Shaping a minibinder against 2-aminoadipate transaminase

The starting design is a 67-residue minibinder whose three helices and connecting loops rest against a 2-aminoadipate transaminase from Burkholderia. All structures and binding outcomes here are computed predictions, not laboratory measurements.

The target sequence, possibly a single domain of the enzyme: MFEDNLARMTRTIEACFPPGTKVSRPAGGFVLWLELPKRFDSRALFDAALEQGICFAPGDIFSASRRFRHCLRLSAGHVWNEHIEDGVRCLGRLAQAQLAR

The starting binder sequence: NDNLPPEDRSFRKFPPELRRAIEELAGMPFVAKSGEDRRRLKRKARRLLRRIPRLLREVRRERARAQ

The binder's E7, F14 and I22 gather around target F62. A binder loop carrying F30, V31 and A32 forms backbone hydrogen bonds with target G53 and C55. The binder's third helix lies across target F46 and L50, pairs K42 and R46 with target E51, and continues toward target A64. Each trial makes substitutions in the reference, meaning the best binder so far, and is compared with it.

What does F11A+L41M do to the starting design? Computed binding goes up, and this becomes the reference. In the third helix, M41 keeps leucine's contacts with target L50, G53 and C55 and adds I54, perhaps because methionine is longer and more flexible. In the first helix, A11 replaces a ring that had no lasting target contact. Nearby, binder D8 gains a salt bridge to target R73, and binder S10 a hydrogen bond to the backbone of target F62. Either substitution could be responsible.

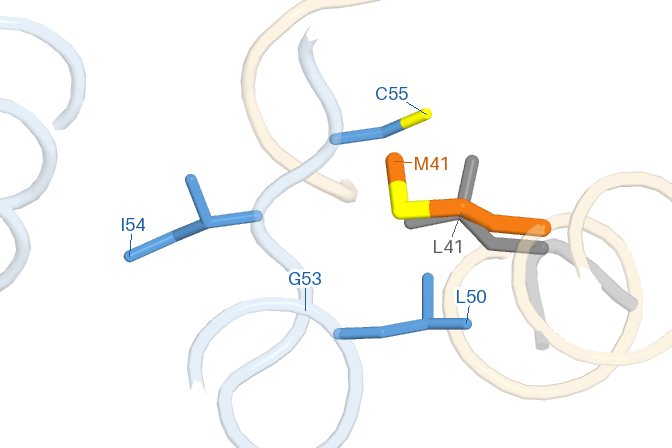
L41M beside target L50, G53, I54 and C55, with the old side chain gray, the new one orange and target residues blue. In every panel, a dashed line is a polar contact in that particular model; only those that persist from model to model count as bonds in the text.

How does S10Y+F30N fare? It lowers computed binding. Binder N30 keeps the loop's backbone bond to target C55 but gives up the ring's packing against a patch including target M9, I54 and V88. Binder Y10 trades the bond to target F62 for contacts with target R67 and F68. That trade may be unfavorable, or a polar amide may suit the largely nonpolar patch poorly.

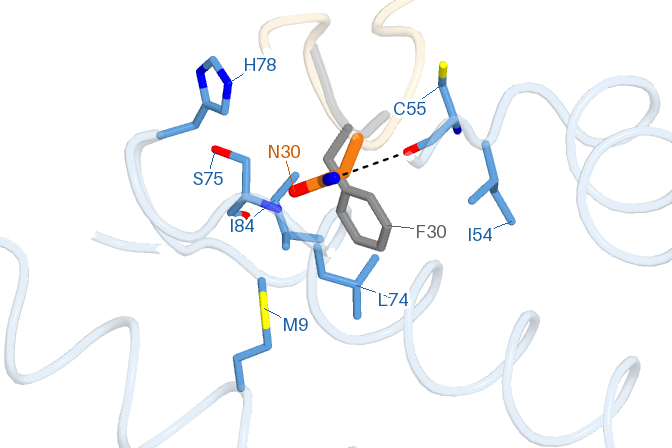
F30N among target M9, I54, C55, H78 and I84.

What about E7I+R38N? Computed binding goes down. In the first helix, I7 still lies against target W33 and F62 but loses F68, and neither it nor binder D8 pairs with target R73. In the third helix, the shorter N38 only grazes target G53, where arginine packed. The cost cannot be assigned to one site.

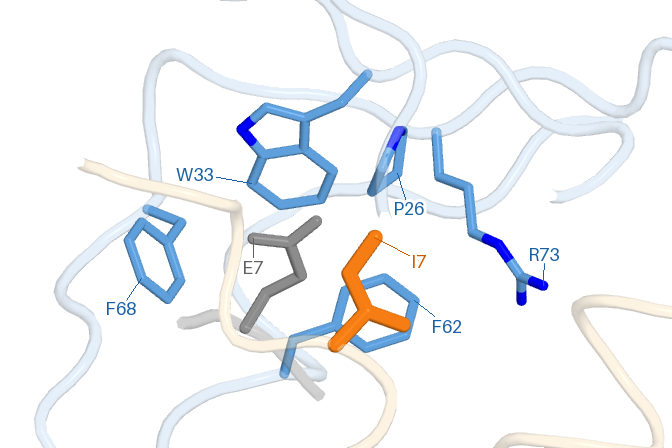
E7I near target W33, F62, F68 and R73.

Where does L25Y+I52V lead? To a large drop in computed binding. In the second helix, Y25 keeps leucine's contact with target F46 and extends to A57, P58 and I61, while the smaller V52 in the third helix still meets target I61. The added contacts bring no net benefit, possibly because the ring crowds a space that fits leucine.

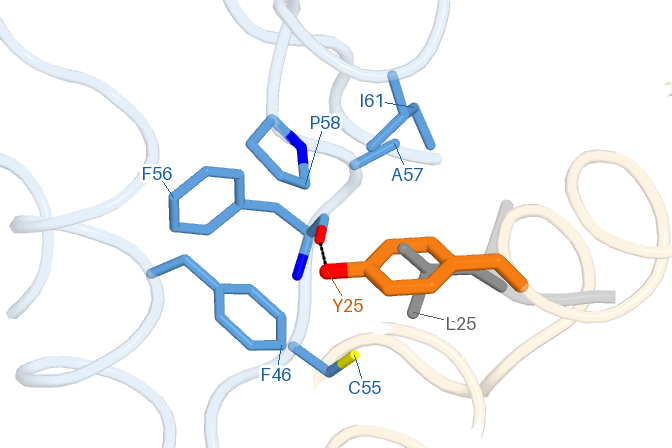
L25Y beside target F46, A57, P58 and I61.

Does I22V+R60A make a difference? Computed binding stays about level, and the reference is kept. Binder V22, in the second helix, reaches target I61 and F62 as isoleucine did. Binder A60, late in the third helix, loses arginine's hydrogen bond to the backbone of target A64, but also removes a positive charge near target R66. Those effects may offset each other.

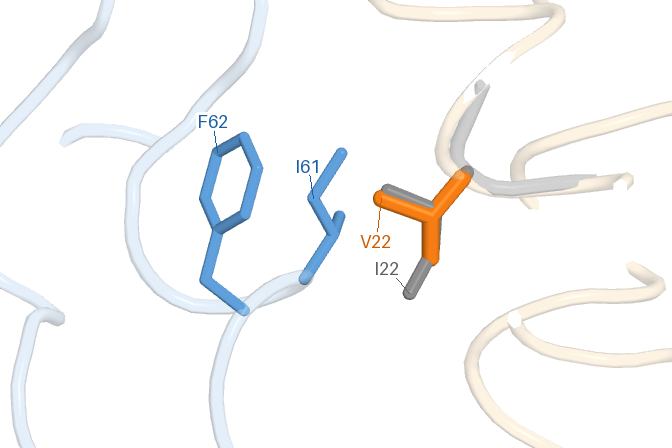
I22V next to target I61 and F62.

What follows from E7F+K42L? Computed binding falls. Like isoleucine before it, binder F7 contacts target W33 and F62 but not F68 or R73. Binder L42 stays against target L50 but cannot form lysine's salt bridge with target E51. Both original residues combine packing with a charged tip, a pairing that purely nonpolar replacements may fail to match.

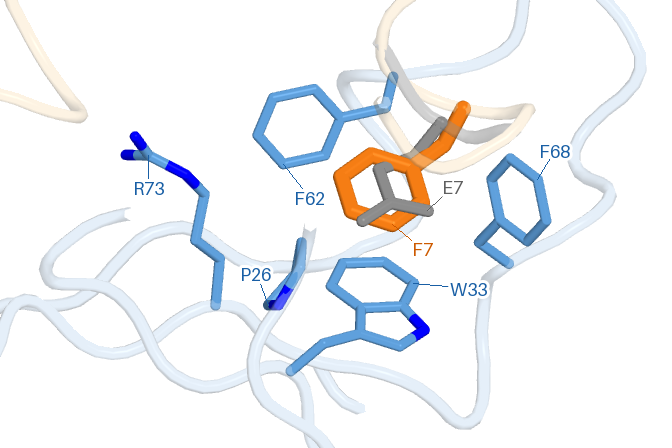
E7F near target W33, F62, F68 and R73.

How does the design respond to F14L+R63V? Computed binding goes down sharply. Binder F14, in the loop after the first helix, rests on target F62 and S63, whereas leucine finds no stable contact. Binder E7 also leaves target W33 and F68, and binder S10 loses its hydrogen bond. Since binder R63 only brushed the target, the missing ring is the likelier cause.

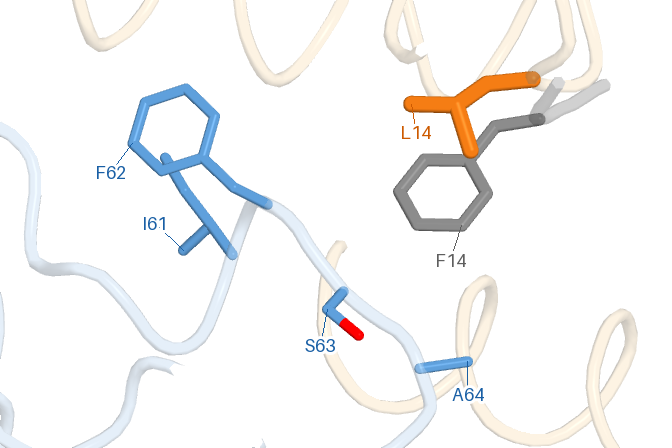
F14L beside target I61, F62, S63 and A64.

And L25F+R60E? This pair sends computed binding down. Binder F25 spreads from target F46 onto C55 through P58 and I61, while binder D8 and S10 lose their polar contacts. Binder E60 removes the like charge near target R66 but loses the bond to target A64. Both rings tried at position 25 accompany a decline, suggesting too much bulk, though neither is tested alone.

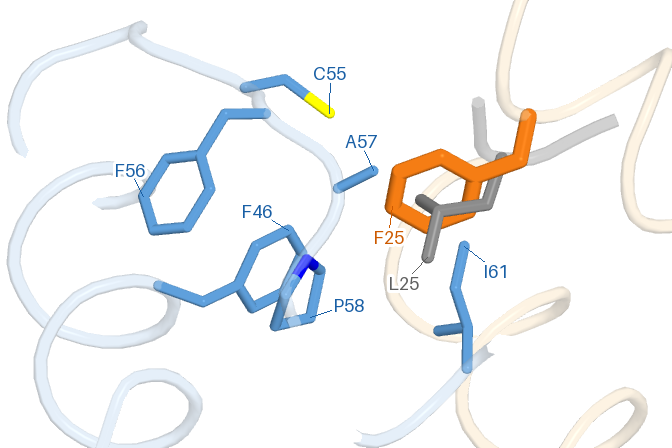
L25F among target F46, C55, F56, A57, P58 and I61.

What happens with F30L+L49N? Computed binding hardly moves, so the reference stands. Binder L30 retains the backbone bond to target C55, but of the ring's packing partners it keeps only target H78. In the third helix, N49 stays against target F46 and hydrogen bonds to target R43 in place of packing on it. The ring at position 30 seems less important than its contacts suggest.

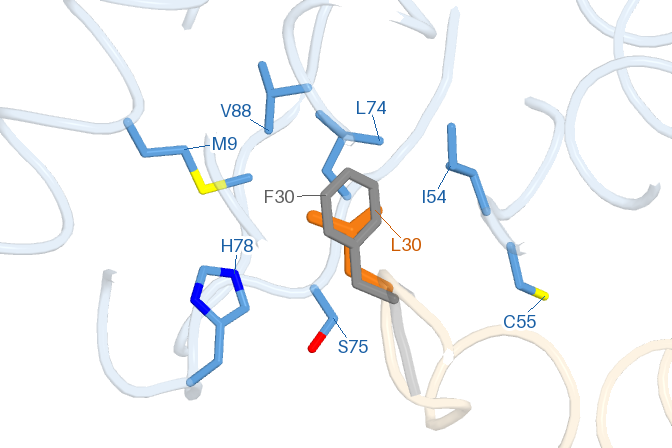
F30L near target M9, I54, C55, H78 and V88.

What if the pair is F30L+P53V? Computed binding rises, and both substitutions enter the reference. Binder L30 holds just the backbone bond to target C55, and V53, like the proline, only skims target R43. Elsewhere, binder R46 gains a salt bridge to target D47, and binder F14 reaches target A64. Contacts at the substituted sites do not explain the gain. Proline lacks the backbone NH that helices use for hydrogen bonding, so replacing it may settle the third helix.

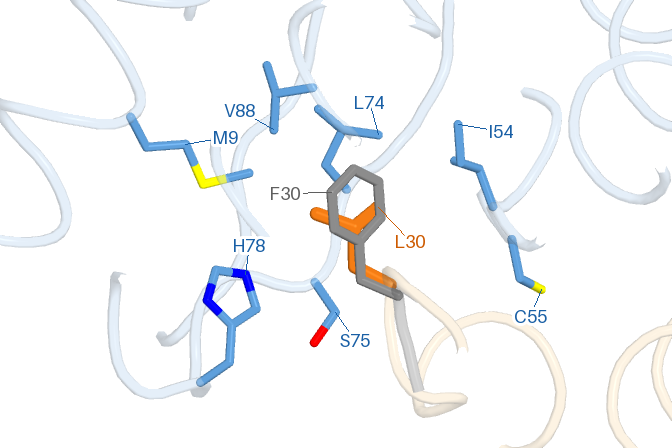
F30L with target I54, C55, L74, S75 and H78.

What comes of L30A+L56M? Computed binding is essentially unchanged, and neither is kept. Even alanine preserves the bond to target C55, supporting the idea that position 30 works mainly through its backbone. In the third helix, M56 adds target S63 and A64 to leucine's contact with I61, without evident benefit.

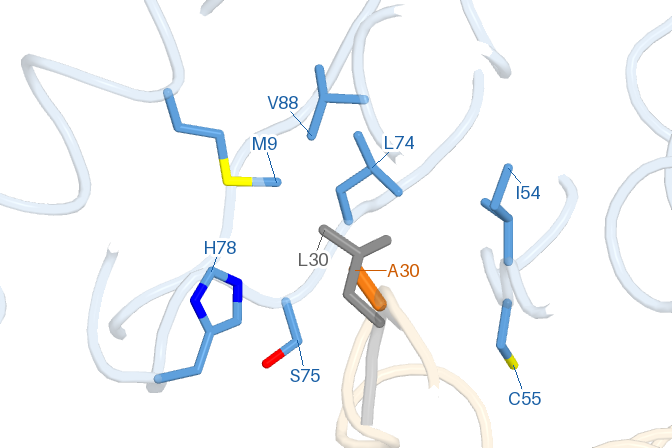
L30A near target M9, I54, C55, H78 and V88.

How does R38D+A45F turn out? Computed binding drops steeply. Binder A45 sits on the third helix against target L50. Phenylalanine there also reaches target F46, C55 and F56, while binder L25 loses target F46 and binder M28 loses target C55, as though the ring displaces its neighbors. Binder D38 may contribute too, since it loses arginine's bond to the backbone of target E51 and brings a negative charge toward that acidic residue.

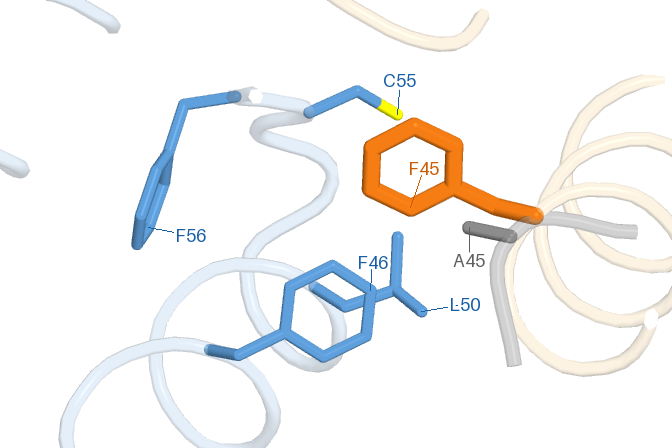
A45F beside target F46, L50, C55 and F56.

What is the effect of V31P+R46V? Computed binding goes down. Binder P31 keeps valine's packing with target H83 and I84, although neighboring A32 loses a backbone hydrogen bond to target H83. Binder V46 gives up salt bridges to target D47 and E51, plausibly a real cost on this acidic face of the target helix.

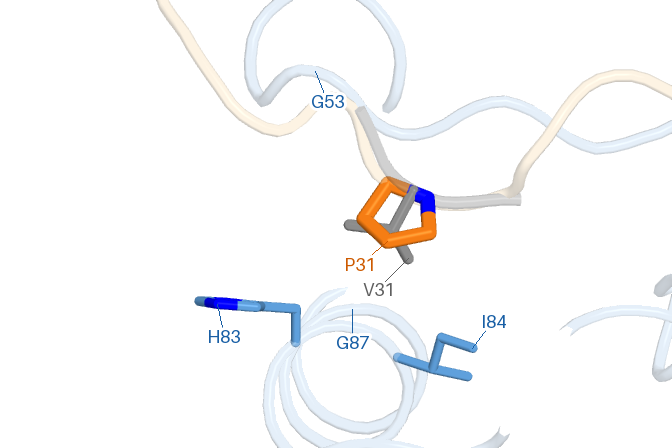
V31P near target G53, H83, I84 and G87.

And when the pair is V31P+A32E? Again computed binding declines. Binder P31 shifts onto target G53, binder E32 loses alanine's hydrogen bonds to target G53 and H83, and binder L30 loses its bond to target C55. The loop's backbone pairing comes apart, perhaps because rigid proline and a larger, charged neighbor cannot adopt the required shape.

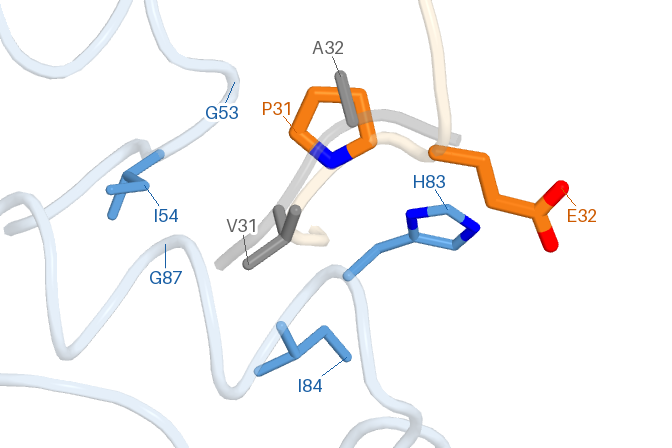
V31P+A32E beside target G53, I54, H83, I84 and G87.

Does M28E+L56R shift the prediction? Computed binding holds about steady, leaving the reference in place. In the binder loop, E28 lies against target C55 as methionine did. Binder R56 exchanges target I61 for a salt bridge and hydrogen bond with target D60, but approaches the positive target R43, which may cancel the advantage.

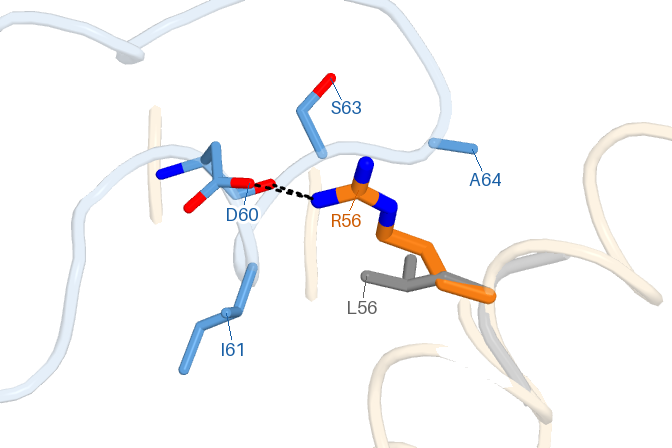
L56R near target D60, I61, S63 and A64.

What does D8E+M41Q bring? No appreciable change in computed binding, and the pair is not adopted. Binder Q41 loses target I54 but hydrogen bonds to the backbone of target G53, possibly an even exchange. Binder positions 7 and 8 both lose their salt bridges to target R73, so those bridges alone probably do not explain the earlier declines with E7 substitutions.

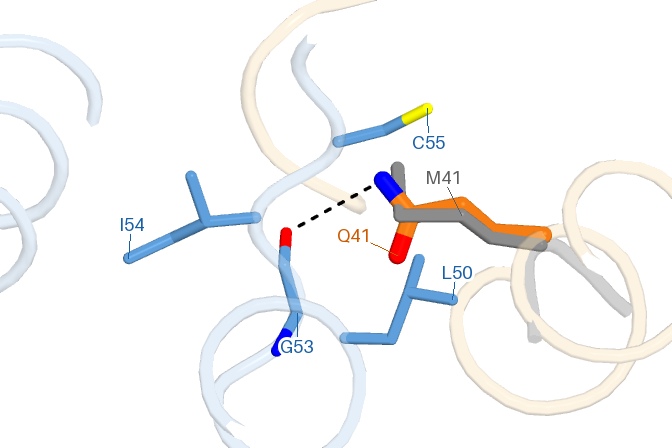
M41Q beside target L50, G53, I54 and C55.

How about L56I+R63I? Computed binding remains much the same, and the reference is retained. Binder I56 meets target I61 just as leucine does, and position 63 only grazes target A64 with either side chain. This end of the third helix appears tolerant.

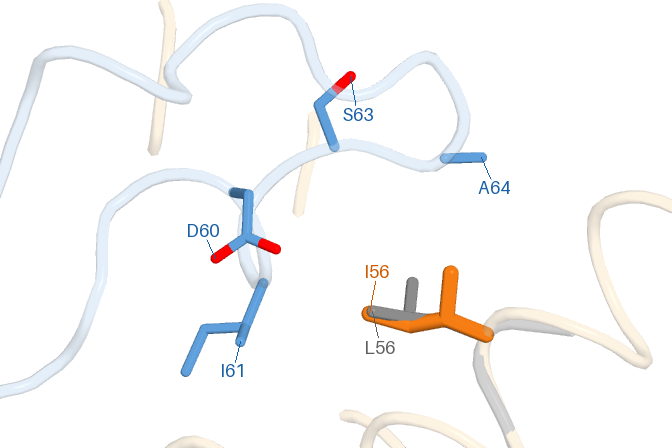
L56I near target D60, I61, S63 and A64.

What results from A26L+R60Q? Computed binding goes down. Binder Q60 preserves the hydrogen bond and packing with target A64. In the second helix, L26 presses against target F62 and R73, where alanine made little contact, and binder S10 and D8 lose their bonds to those same residues. Since position 60 tolerated alanine earlier, crowding by leucine is the more plausible explanation.

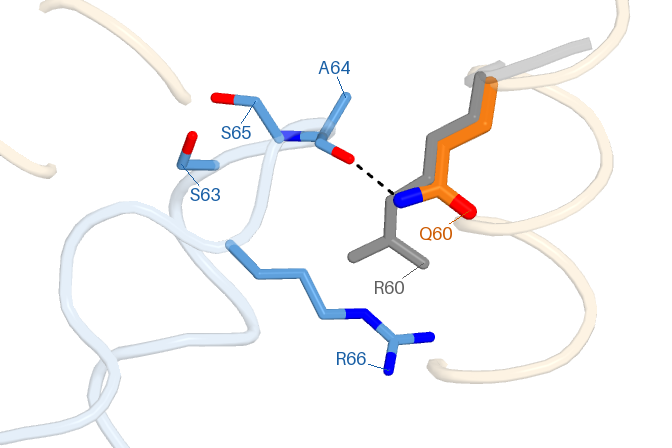
R60Q beside target S63, A64, S65 and R66.

The best design overall carries F11A+F30L+L41M+P53V. Its computed binding is far above that of the start, and its interface is predicted with confidence.

Its sequence: NDNLPPEDRSARKFPPELRRAIEELAGMPLVAKSGEDRRRMKRKARRLLRRIVRLLREVRRERARAQ

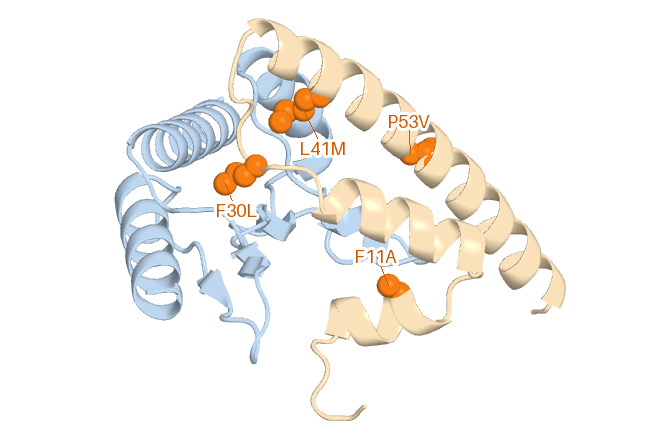
The final complex, with the target pale blue, the binder pale orange and the side chains that differ from the start as orange spheres.

The predictions favor a binder that holds this target in three places, although paired substitutions leave each residue's role an inference. Around target F62, they favor an aromatic F14, a glutamate at position 7 that also reaches target F68, and a small hydrogen bond donor at position 10. Along target G53 and C55, they favor a loop with intact backbone pairing, keeping V31 and A32, while position 30 can be leucine or alanine. Against the target helix bearing F46 and L50, they favor nonpolar L25, small A45, flexible methionine or glutamine at position 41, and positive side chains at 38, 42 and 46 near target D47 and E51, with valine preferred to proline at position 53.

Binder positions 56, 60 and 63 appear to allow variety. The changes to avoid, by these predictions, are added bulk at binder positions 25, 26 and 45, proline at 31, removal of the ring at 14, and loss of the positive charges facing the target's acidic residues.